# Side-chain changes in a nanobody designed against a translation initiation factor

The nanobody (VHH) covered a surface formed by a proline-rich loop, an adjacent helix bearing acidic and nonpolar side chains, and a tryptophan-containing stretch near the target's C terminus. The target was a translation initiation factor from the FCB group of bacteria, possibly a single domain of it. All structures and binding outcomes here came from computation, and none from experiment.

Target sequence: MSKRQSTGEGWSLTTEDFEEPDDEVVSRPPEDQHIRIRKEKRKKGKVVTIVGDVILAKPDMKDLARALRDALGVGGTAREEFIELQGDCQDRARAWLEKNGWRLR

Starting nanobody: QVQLQESGGGLVQAGGSLRLSCVASGRNISTDYMVWFRQAPGKERKFVAAIRYGRTNYAESVKGRFTISRDNAKNTVHLQMNSLKPEDTAVYYCHSFGIYIGKSYWGKGTQVTVSS

This is the structural model for those sequences.
């Protein structure tokens, strides 16, 4: 328990003063993207597919990553600026994204 | 058929306020990214504000004056526009897109005119 609360200044911030963190990136619609897909080699001969140059806020990036994982049946994760998919699924990822209205480079 | 219908536009004096609404039919927009754009005659369409769930973003030119909000029970998005300036004069368009299914939709627009 805080012990020095004689004024309101030590508690200048409240939960009502915080909005959810404002993402630095404003999400763009699928048709206004310029997504690049590439393969990347990792340690022990593993390969990942990188869905990059995605302009989406972090929560929206997570949703797209989920859609890709579900559609392709692969593991993957959303990173800050790209989606990483397990294995070499470049062609399948490209096909799904194009079919669903996402513009690629 | 999915439709977005904007309303609430009109003529207002500088410093005044307007509240725009965008009502969606044919689709539940509660998980969509809902966006307001505006376009002055002969100009490019410009981003104004966006909302998804509780997250909002604003163009710098409207920050602090405009507030986007959503009423999921009415399948509606609002844009409260305060301290209006003549440069806010434009047709305002509602836009929605789904991240999971990759579809987007546009309304037909509502005119906002701010006189000095």
């Amino acid at each position: 328990m805080s012990k020095r609360q004689s004024t309101g200044e030590g508690w200048s911030l409240t939960t009502e003063d915080f909005e959810e963190p404002d993402d630095e990136v404003v999400s763009r619609p699928p048709e206004d993207q310029h997504i690049r897909i590439r393969k990347e080699k990792r340690k022990k001969g593993k390969v990942v597919t990188i869905v990059g140059d995605v302009i989406l806020a972090k929560p929206d990036m997570k949703d797209l990553a989920r859609a890709l994982r579900d559609a392709l049946g692969v593991g993957g994760t959303a990173r800050e600026e790209f989606i990483e998919l397990q294995g070499d699924c470049q062609d399948r990822a490209r096909a799904w994204l194009e079919k669903n209205g996402w513009r690629l480079r | 058929q999915v439709q977005l219908q904007e309303s609430g536009g009109g003529l207002v004096q500088a410093g005044g306020s307007l509240r725009l609404s965008c009502v969606a039919s044919g689709r539940n927009i509660s998980t969509d990214y809902m966006v307001w754009f505006r376009q002055a005659p002969g100009k490019e369409r410009k981003f104004v504000a966006a909302i998804r769930y509780g997250r909002t973003n604003y163009a710098e030119s409207v920050k602090g004056r405009f507030t986007i909000s959503r009423d999921n029970a009415k399948n509606t998005v609002h844009l409260q526009m305060n301290s209006l300036k003549p440069e806010d004069t434009a047709v305002y368009y509602c836009h929605s897109f789904g991240i999971y299914i990759g579809k987007s939709y546009w309304g037909k627009g509502t005119q906002v005119t701010v006189s000095s």

Residues were numbered sequentially along each chain, without an antibody numbering scheme. Every change was made in the binder, and each variant was built on and compared with the current lead, initially the starting nanobody.

## His95 to Met and Tyr100 to Ile

In CDR3, His95 grazed target Pro29 and Glu31, while Tyr100 rested on target Ala67. The variant carrying Met95 and Ile100 behaved as an improved binder in the prediction and became the current lead.

The pose shifted: Met95 packed against target Pro29, Ile100 kept the Ala67 contact, and binder Tyr33 gained a hydrogen bond to target Asp60. Aliphatic side chains plausibly suited these nonpolar partners, although neither change was tested alone.

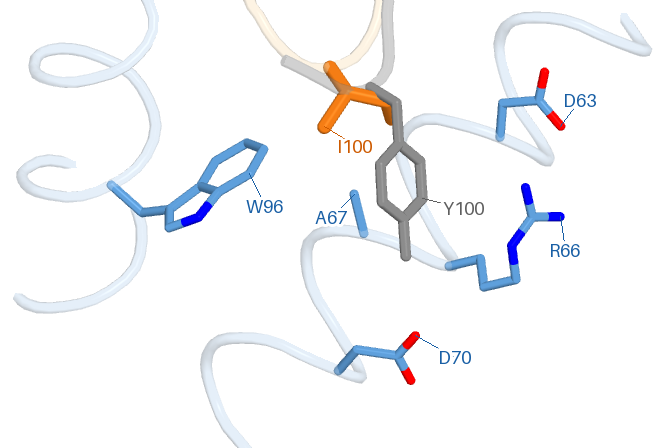
Tyr100 to Ile near target Asp63, Ala67 and Trp96, with the old side chain in gray, the new one in orange and target residues in blue. Dashes in these pictures mark polar contacts in a single prediction; only those that persist from model to model count as bonds in the text.

## Gly102 to Arg

Gly102 of CDR3 formed a backbone-to-backbone hydrogen bond with target Asn100. Arginine here was predicted to be highly detrimental to binding, and the lead was retained.

No reliable pose emerged. With the main chains so close, there was probably too little room for a long, charged side chain.

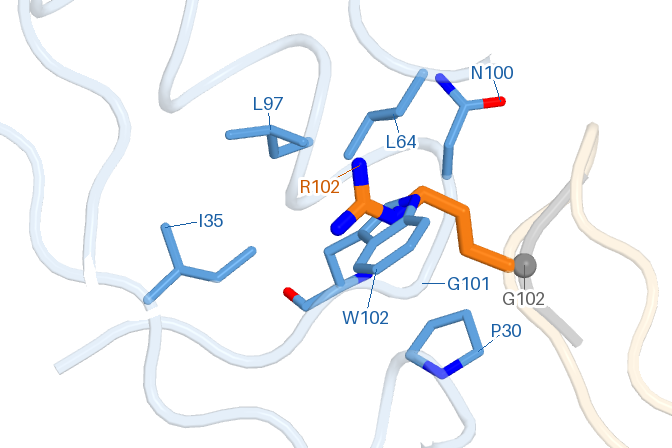
Gly102 to Arg, overlaid on the earlier pose, near target Pro30, Asn100 and Trp102.

## Ile99 to Thr and Ile100 to Asp

In CDR3, Ile99 lay against target Asp60 and Leu64, and Ile100 against target Ala67. The computed verdict on Thr99 with Asp100 was a large loss, and the pair was discarded.

The complex could not be modelled with confidence. Both changes reduced nonpolar surface, and Asp100 brought negative charge toward an already acidic helix, so either could have been responsible.

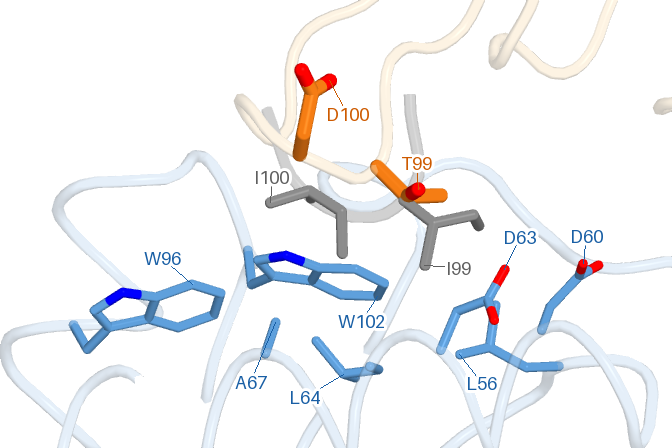
Ile99 to Thr and Ile100 to Asp, overlaid on the earlier pose, near target Asp60, Asp63, Leu64 and Ala67.

## Gly98 to Asn and Ile100 to Tyr

Gly98 of CDR3 only brushed target Pro30, while Ile100 contacted target Ala67. With Asn98 and Tyr100 in the sequence, expected affinity was much lower, and the lead stood.

The binder's placement became uncertain. Because the starting design had accommodated Tyr100, suspicion fell more on Asn98, which may have disturbed a loop shape that favored glycine.

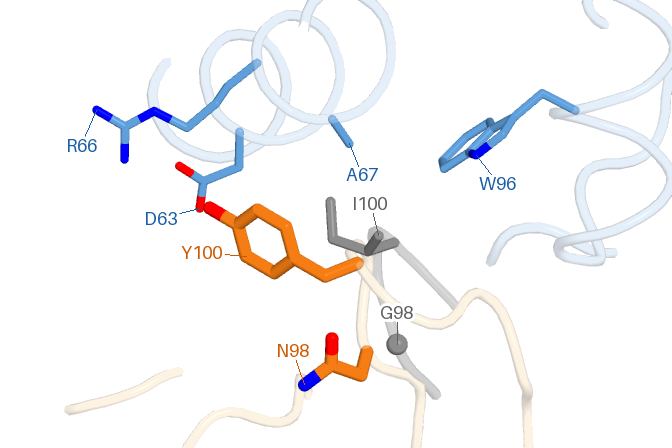
Ile100 to Tyr and Gly98 to Asn, with target Asp63, Arg66, Ala67 and Trp96.

## Tyr33 to Phe and Phe97 to Leu

Tyr33 of CDR1 touched target Ser27 and hydrogen-bonded to Asp60, while Phe97 of CDR3 lay across target Arg28, Pro29 and Pro30. The variant with Phe33 and Leu97 was modelled as a severely compromised binder and was dropped.

It gave no dependable pose. Aromatic rings stack well on prolines, so leucine may have been a poor substitute at position 97, but its effect was not separated from the loss of the Tyr33 hydroxyl.

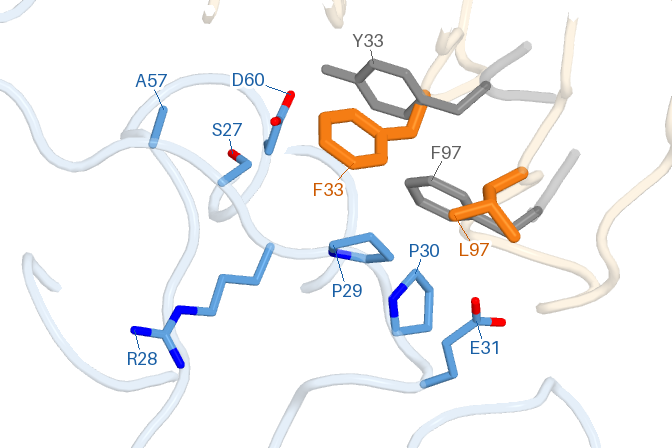
Tyr33 to Phe and Phe97 to Leu, with target Ser27, Arg28, Pro29, Pro30 and Asp60.

## Arg52 to Phe and Phe97 to Tyr

Arg52 of CDR2 formed salt bridges with target Asp60 and Asp63, and Phe97 covered the target's proline-rich loop. Together, Phe52 and Tyr97 were predicted to harm binding greatly, and neither was kept.

No credible complex was obtained. Phenylalanine could not pair with the aspartates, which might have been enough to explain the result, so tolerance for Tyr97 remained unknown.

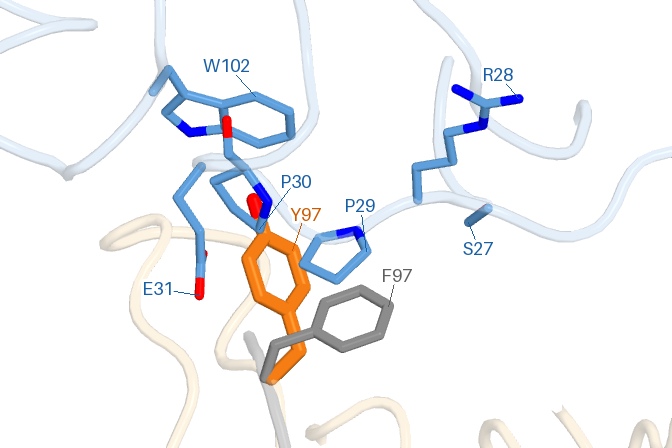
Phe97 to Tyr, overlaid on the earlier pose, near target Arg28, Pro29 and Pro30.

## Phe97 to Gln

Phe97, the partner of target Arg28, Pro29 and Pro30, was changed alone to glutamine. The computed call was a large loss of binding, leaving the lead in place.

The variant had no well-defined pose. A flexible, polar amide presumably could not replace the flat, nonpolar face that phenylalanine offered the prolines.

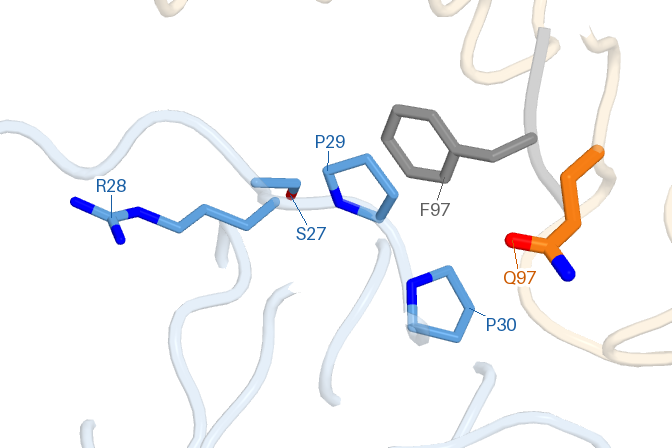
Phe97 to Gln, with target Ser27, Arg28, Pro29 and Pro30.

## Gly102 to Asp and Lys103 to Tyr

Gly102 bonded through its backbone to target Asn100, which the adjacent CDR3 residue Lys103 only skimmed. Once Asp102 and Tyr103 were introduced, predicted affinity fell sharply, and the variant was set aside.

Its pose was unresolved. As with arginine, a charged group at position 102 probably fitted the confined space badly, although Tyr103 may have contributed.

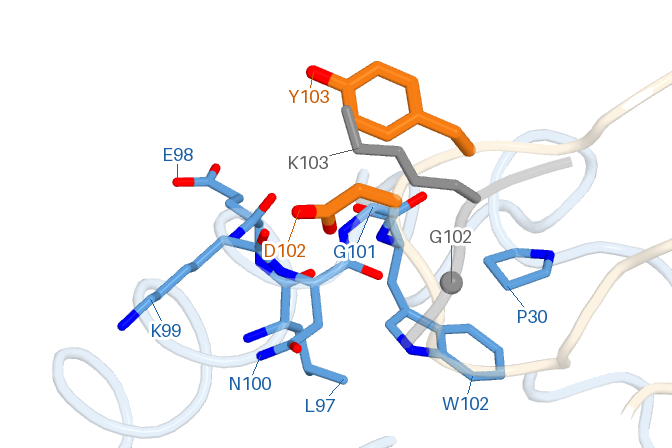
Gly102 to Asp and Lys103 to Tyr, overlaid on the earlier pose, near target Pro30, Asn100 and Trp102.

## Tyr33 to Ile and Arg55 to Gly

Tyr33 contacted target Ser27 and Asp60, while Arg55 of CDR2 lay on target Pro59 and formed a salt bridge with Asp60. The Ile33 and Gly55 variant behaved as a far poorer binder in the model and was not carried forward.

No trustworthy pose was found. Glycine removed both charge and packing at position 55, a plausible cause, and the result did not establish whether Ile33 itself was harmful.

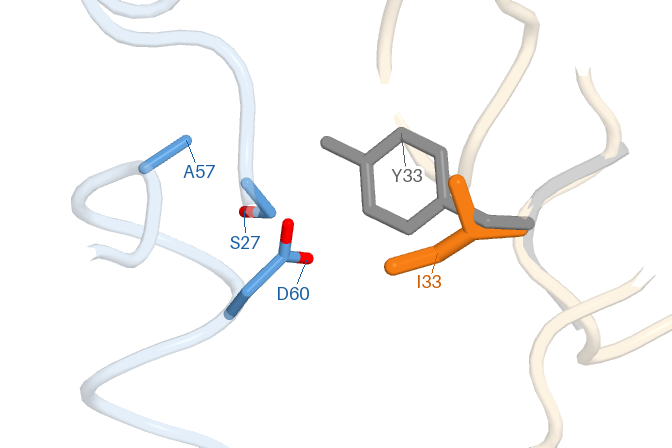
Tyr33 to Ile, overlaid on the earlier pose, near target Ser27, Ala57 and Asp60.

## Arg52 to Lys and Arg55 to Tyr

Both CDR2 arginines paired with target Asp60, and Arg52 also reached Asp63. Applied to this binder, Lys52 with Tyr55 was predicted to be strongly detrimental, so the arginines stayed.

The binding mode was indeterminate. Lysine preserved one positive charge but lacked the broad guanidinium group that can bridge carboxylates, and tyrosine carried no charge. Either deficit could have mattered.

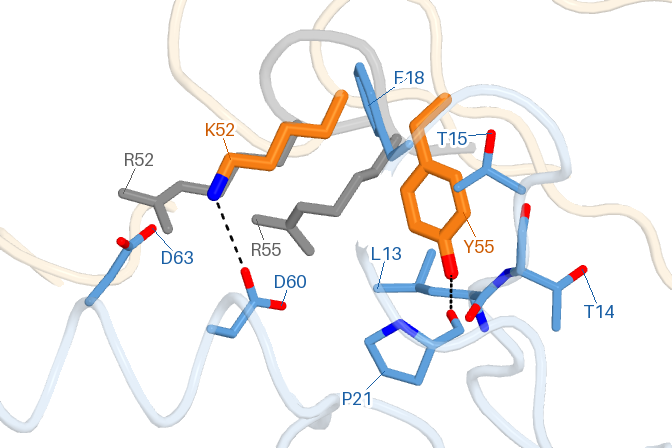
Arg55 to Tyr and Arg52 to Lys, with target residues including Phe18, Asp60 and Asp63.

## Arg52 to His and Arg55 to Asn

The same arginines, facing target Pro59, Asp60 and Asp63, were replaced by histidine and asparagine. The predicted result was a major loss, and the lead was unchanged.

The binder could not be placed reliably. These shorter, largely neutral side chains could still form hydrogen bonds, but probably lacked the reach and charge that the acidic helix favored.

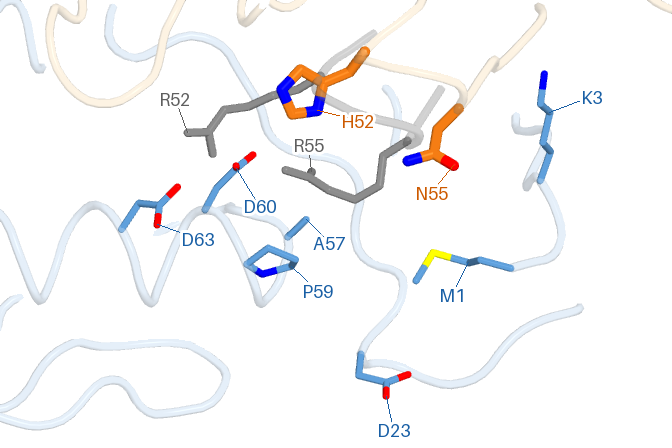
Arg55 to Asn and Arg52 to His, with target residues including Pro59, Asp60 and Asp63.

## Gly102 to Ala

Gly102, held by its backbone hydrogen bond to target Asn100, was changed to alanine. With this change, expected affinity was higher, and the variant became the current lead.

Ala102 preserved that bond and packed against target Pro30, Gly101 and Trp102. As the pose adjusted, binder Ile100 gained contact with target Asp63 and a backbone hydrogen bond to Trp102, while binder Ile99 lost contact with target Leu64. A methyl group apparently filled a small nonpolar recess unsuited to larger, charged side chains.

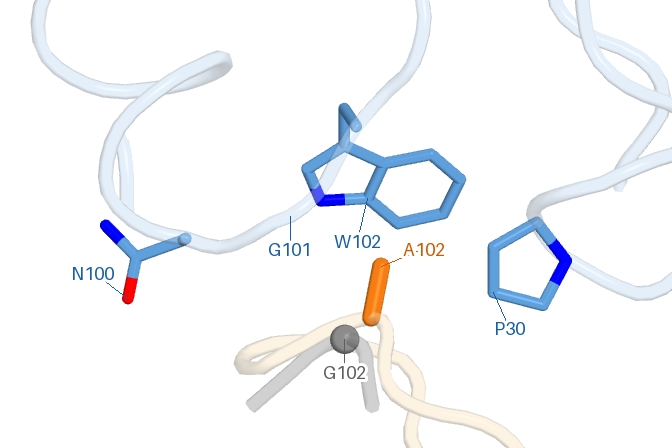
Gly102 to Ala, with target Pro30, Asn100, Gly101 and Trp102.

## Arg52 to Ser

Arg52, still salt-bridged to target Asp60 and Asp63, was changed alone to serine. The variant was modelled as a much weaker binder and was rejected.

Ser52 scarcely reached Asp60, and the pose moved. Binder Asn57 lost its packing on target Val26, and the backbone hydrogen bond to target Trp102 passed from binder Ile100 to Ile99. This isolated change supported the inference that the Arg52 salt bridges anchored CDR2.

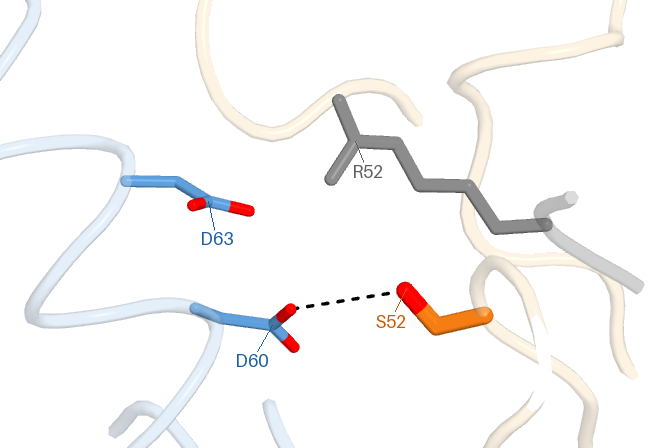
Arg52 to Ser, with target Asp60 and Asp63.

## Phe97 to Ile and Ile100 to Phe

Phe97 now touched target Trp11 as well as Arg28, Pro29 and Pro30. Ile100 packed on target Asp63, Ala67 and Trp96, and its backbone bonded to Trp102. Exchanging the two binder residues was predicted to be very damaging to binding, and the lead was kept.

No convincing pose remained. Since the overall composition was unchanged, shape probably mattered: isoleucine offered the prolines no ring, and Phe100 may have crowded the helix.

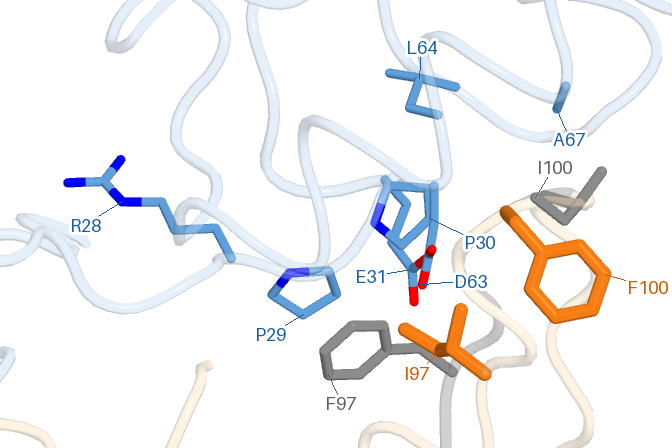
Ile100 to Phe and Phe97 to Ile, with target Arg28, Pro29, Pro30, Asp63 and Ala67.

## Ile29 to Phe and Tyr33 to Ile

In CDR1, Ile29 made no persistent target contact, whereas Tyr33 packed against and hydrogen-bonded to target Ser27 and Asp60. The computed call for Phe29 with Ile33 was a gain, and the variant became the current lead.

Phe29 also made no persistent contact, and Ile33 only brushed Ser27 and Asp60. In the shifted pose, binder Arg52 added packing on target Asp60, and binder Ile99 regained target Leu64 and took over the backbone bond to Trp102 from Ile100, which also lost contact with target Asp63.

The changed residues' own contacts did not explain the gain, which may have come from resettling of the loops. Tolerance of Ile33 here pointed toward Gly55 as the likelier problem in the earlier pairing, although the backgrounds differed.

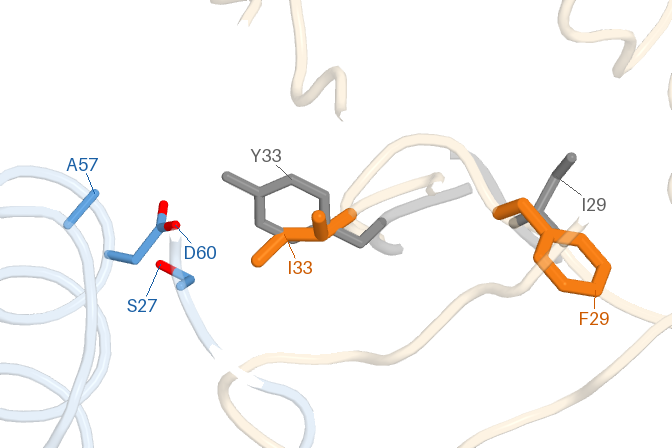
Tyr33 to Ile and Ile29 to Phe, with target Ser27, Ala57 and Asp60.

## Gly98 to Asp and Ile101 to Val

In CDR3, Gly98 lightly touched target Trp102, and Ile101 lightly touched target Asn100. With Asp98 and Val101, predicted affinity was far lower, and the lead was retained.

The pose was again uncertain, and such slight contacts offered little explanation. Both replacements of Gly98 accompanied large losses, suggesting a role in loop shape, but neither was made alone.

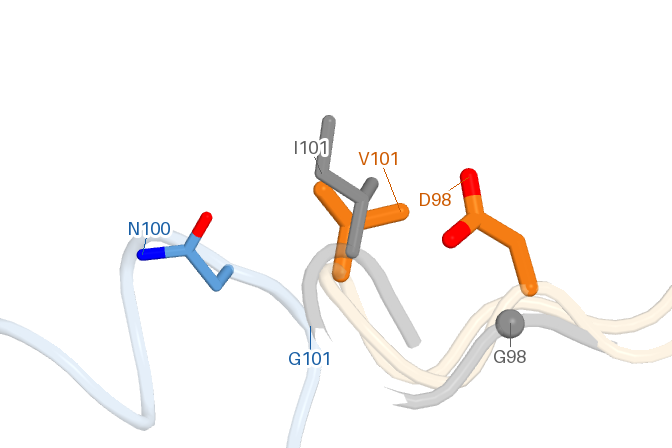
Ile101 to Val and Gly98 to Asp, overlaid on the earlier pose, near target Asn100 and Gly101.

## The final design and the target's preferences

The best design carried Ile29 to Phe, Tyr33 to Ile, His95 to Met, Tyr100 to Ile and Gly102 to Ala. It was predicted to bind far better than the starting nanobody, with a confidently modelled interface.

Final nanobody: QVQLQESGGGLVQAGGSLRLSCVASGRNFSTDIMVWFRQAPGKERKFVAAIRYGRTNYAESVKGRFTISRDNAKNTVHLQMNSLKPEDTAVYYCMSFGIIIAKSYWGKGTQVTVSS

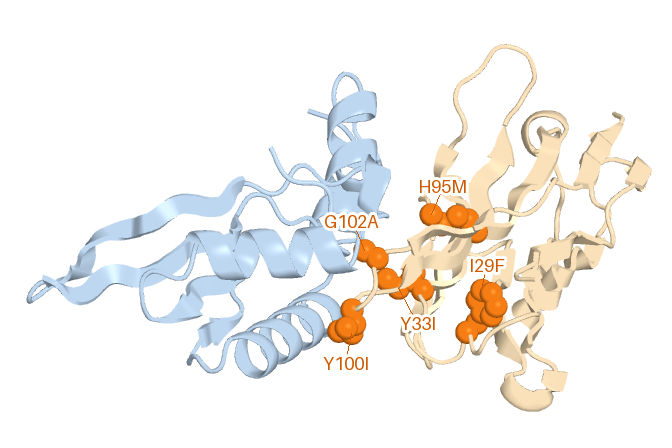
The final complex, with the target in pale blue, the binder in pale orange and side chains that differ from the start as orange spheres.

The predictions favored arginines at binder positions 52 and 55 against the acidic helix, and phenylalanine at 97 over target Arg28, Pro29 and Pro30. They also favored a small nonpolar residue, alanine, at 102, between target Pro30 and Trp102. Single changes supported the choices at 52, 97 and 102, whereas the evidence for Arg55 came from paired changes.

Aliphatic binder residues completed the modelled core: Met95 on target Pro29, Ile99 on Leu64, and Ile100 on Ala67 and Trp96. Around it, binder Phe47 and Asn57 covered target Val26, binder Ser104 hydrogen-bonded to target Glu31, and binder Lys63 paired with target Glu20. Binder Glu60 also lay close to that glutamate, a like-charge contact that was never varied. The hydrogen bonds of binder Tyr33 appeared dispensable, at least alongside Phe29.

The predictions argued against removing the CDR2 arginines, replacing Phe97 or placing a larger, charged residue at 102. Less conclusively, they disfavored polar or acidic residues at 99 and 100 and the replacement of Gly98.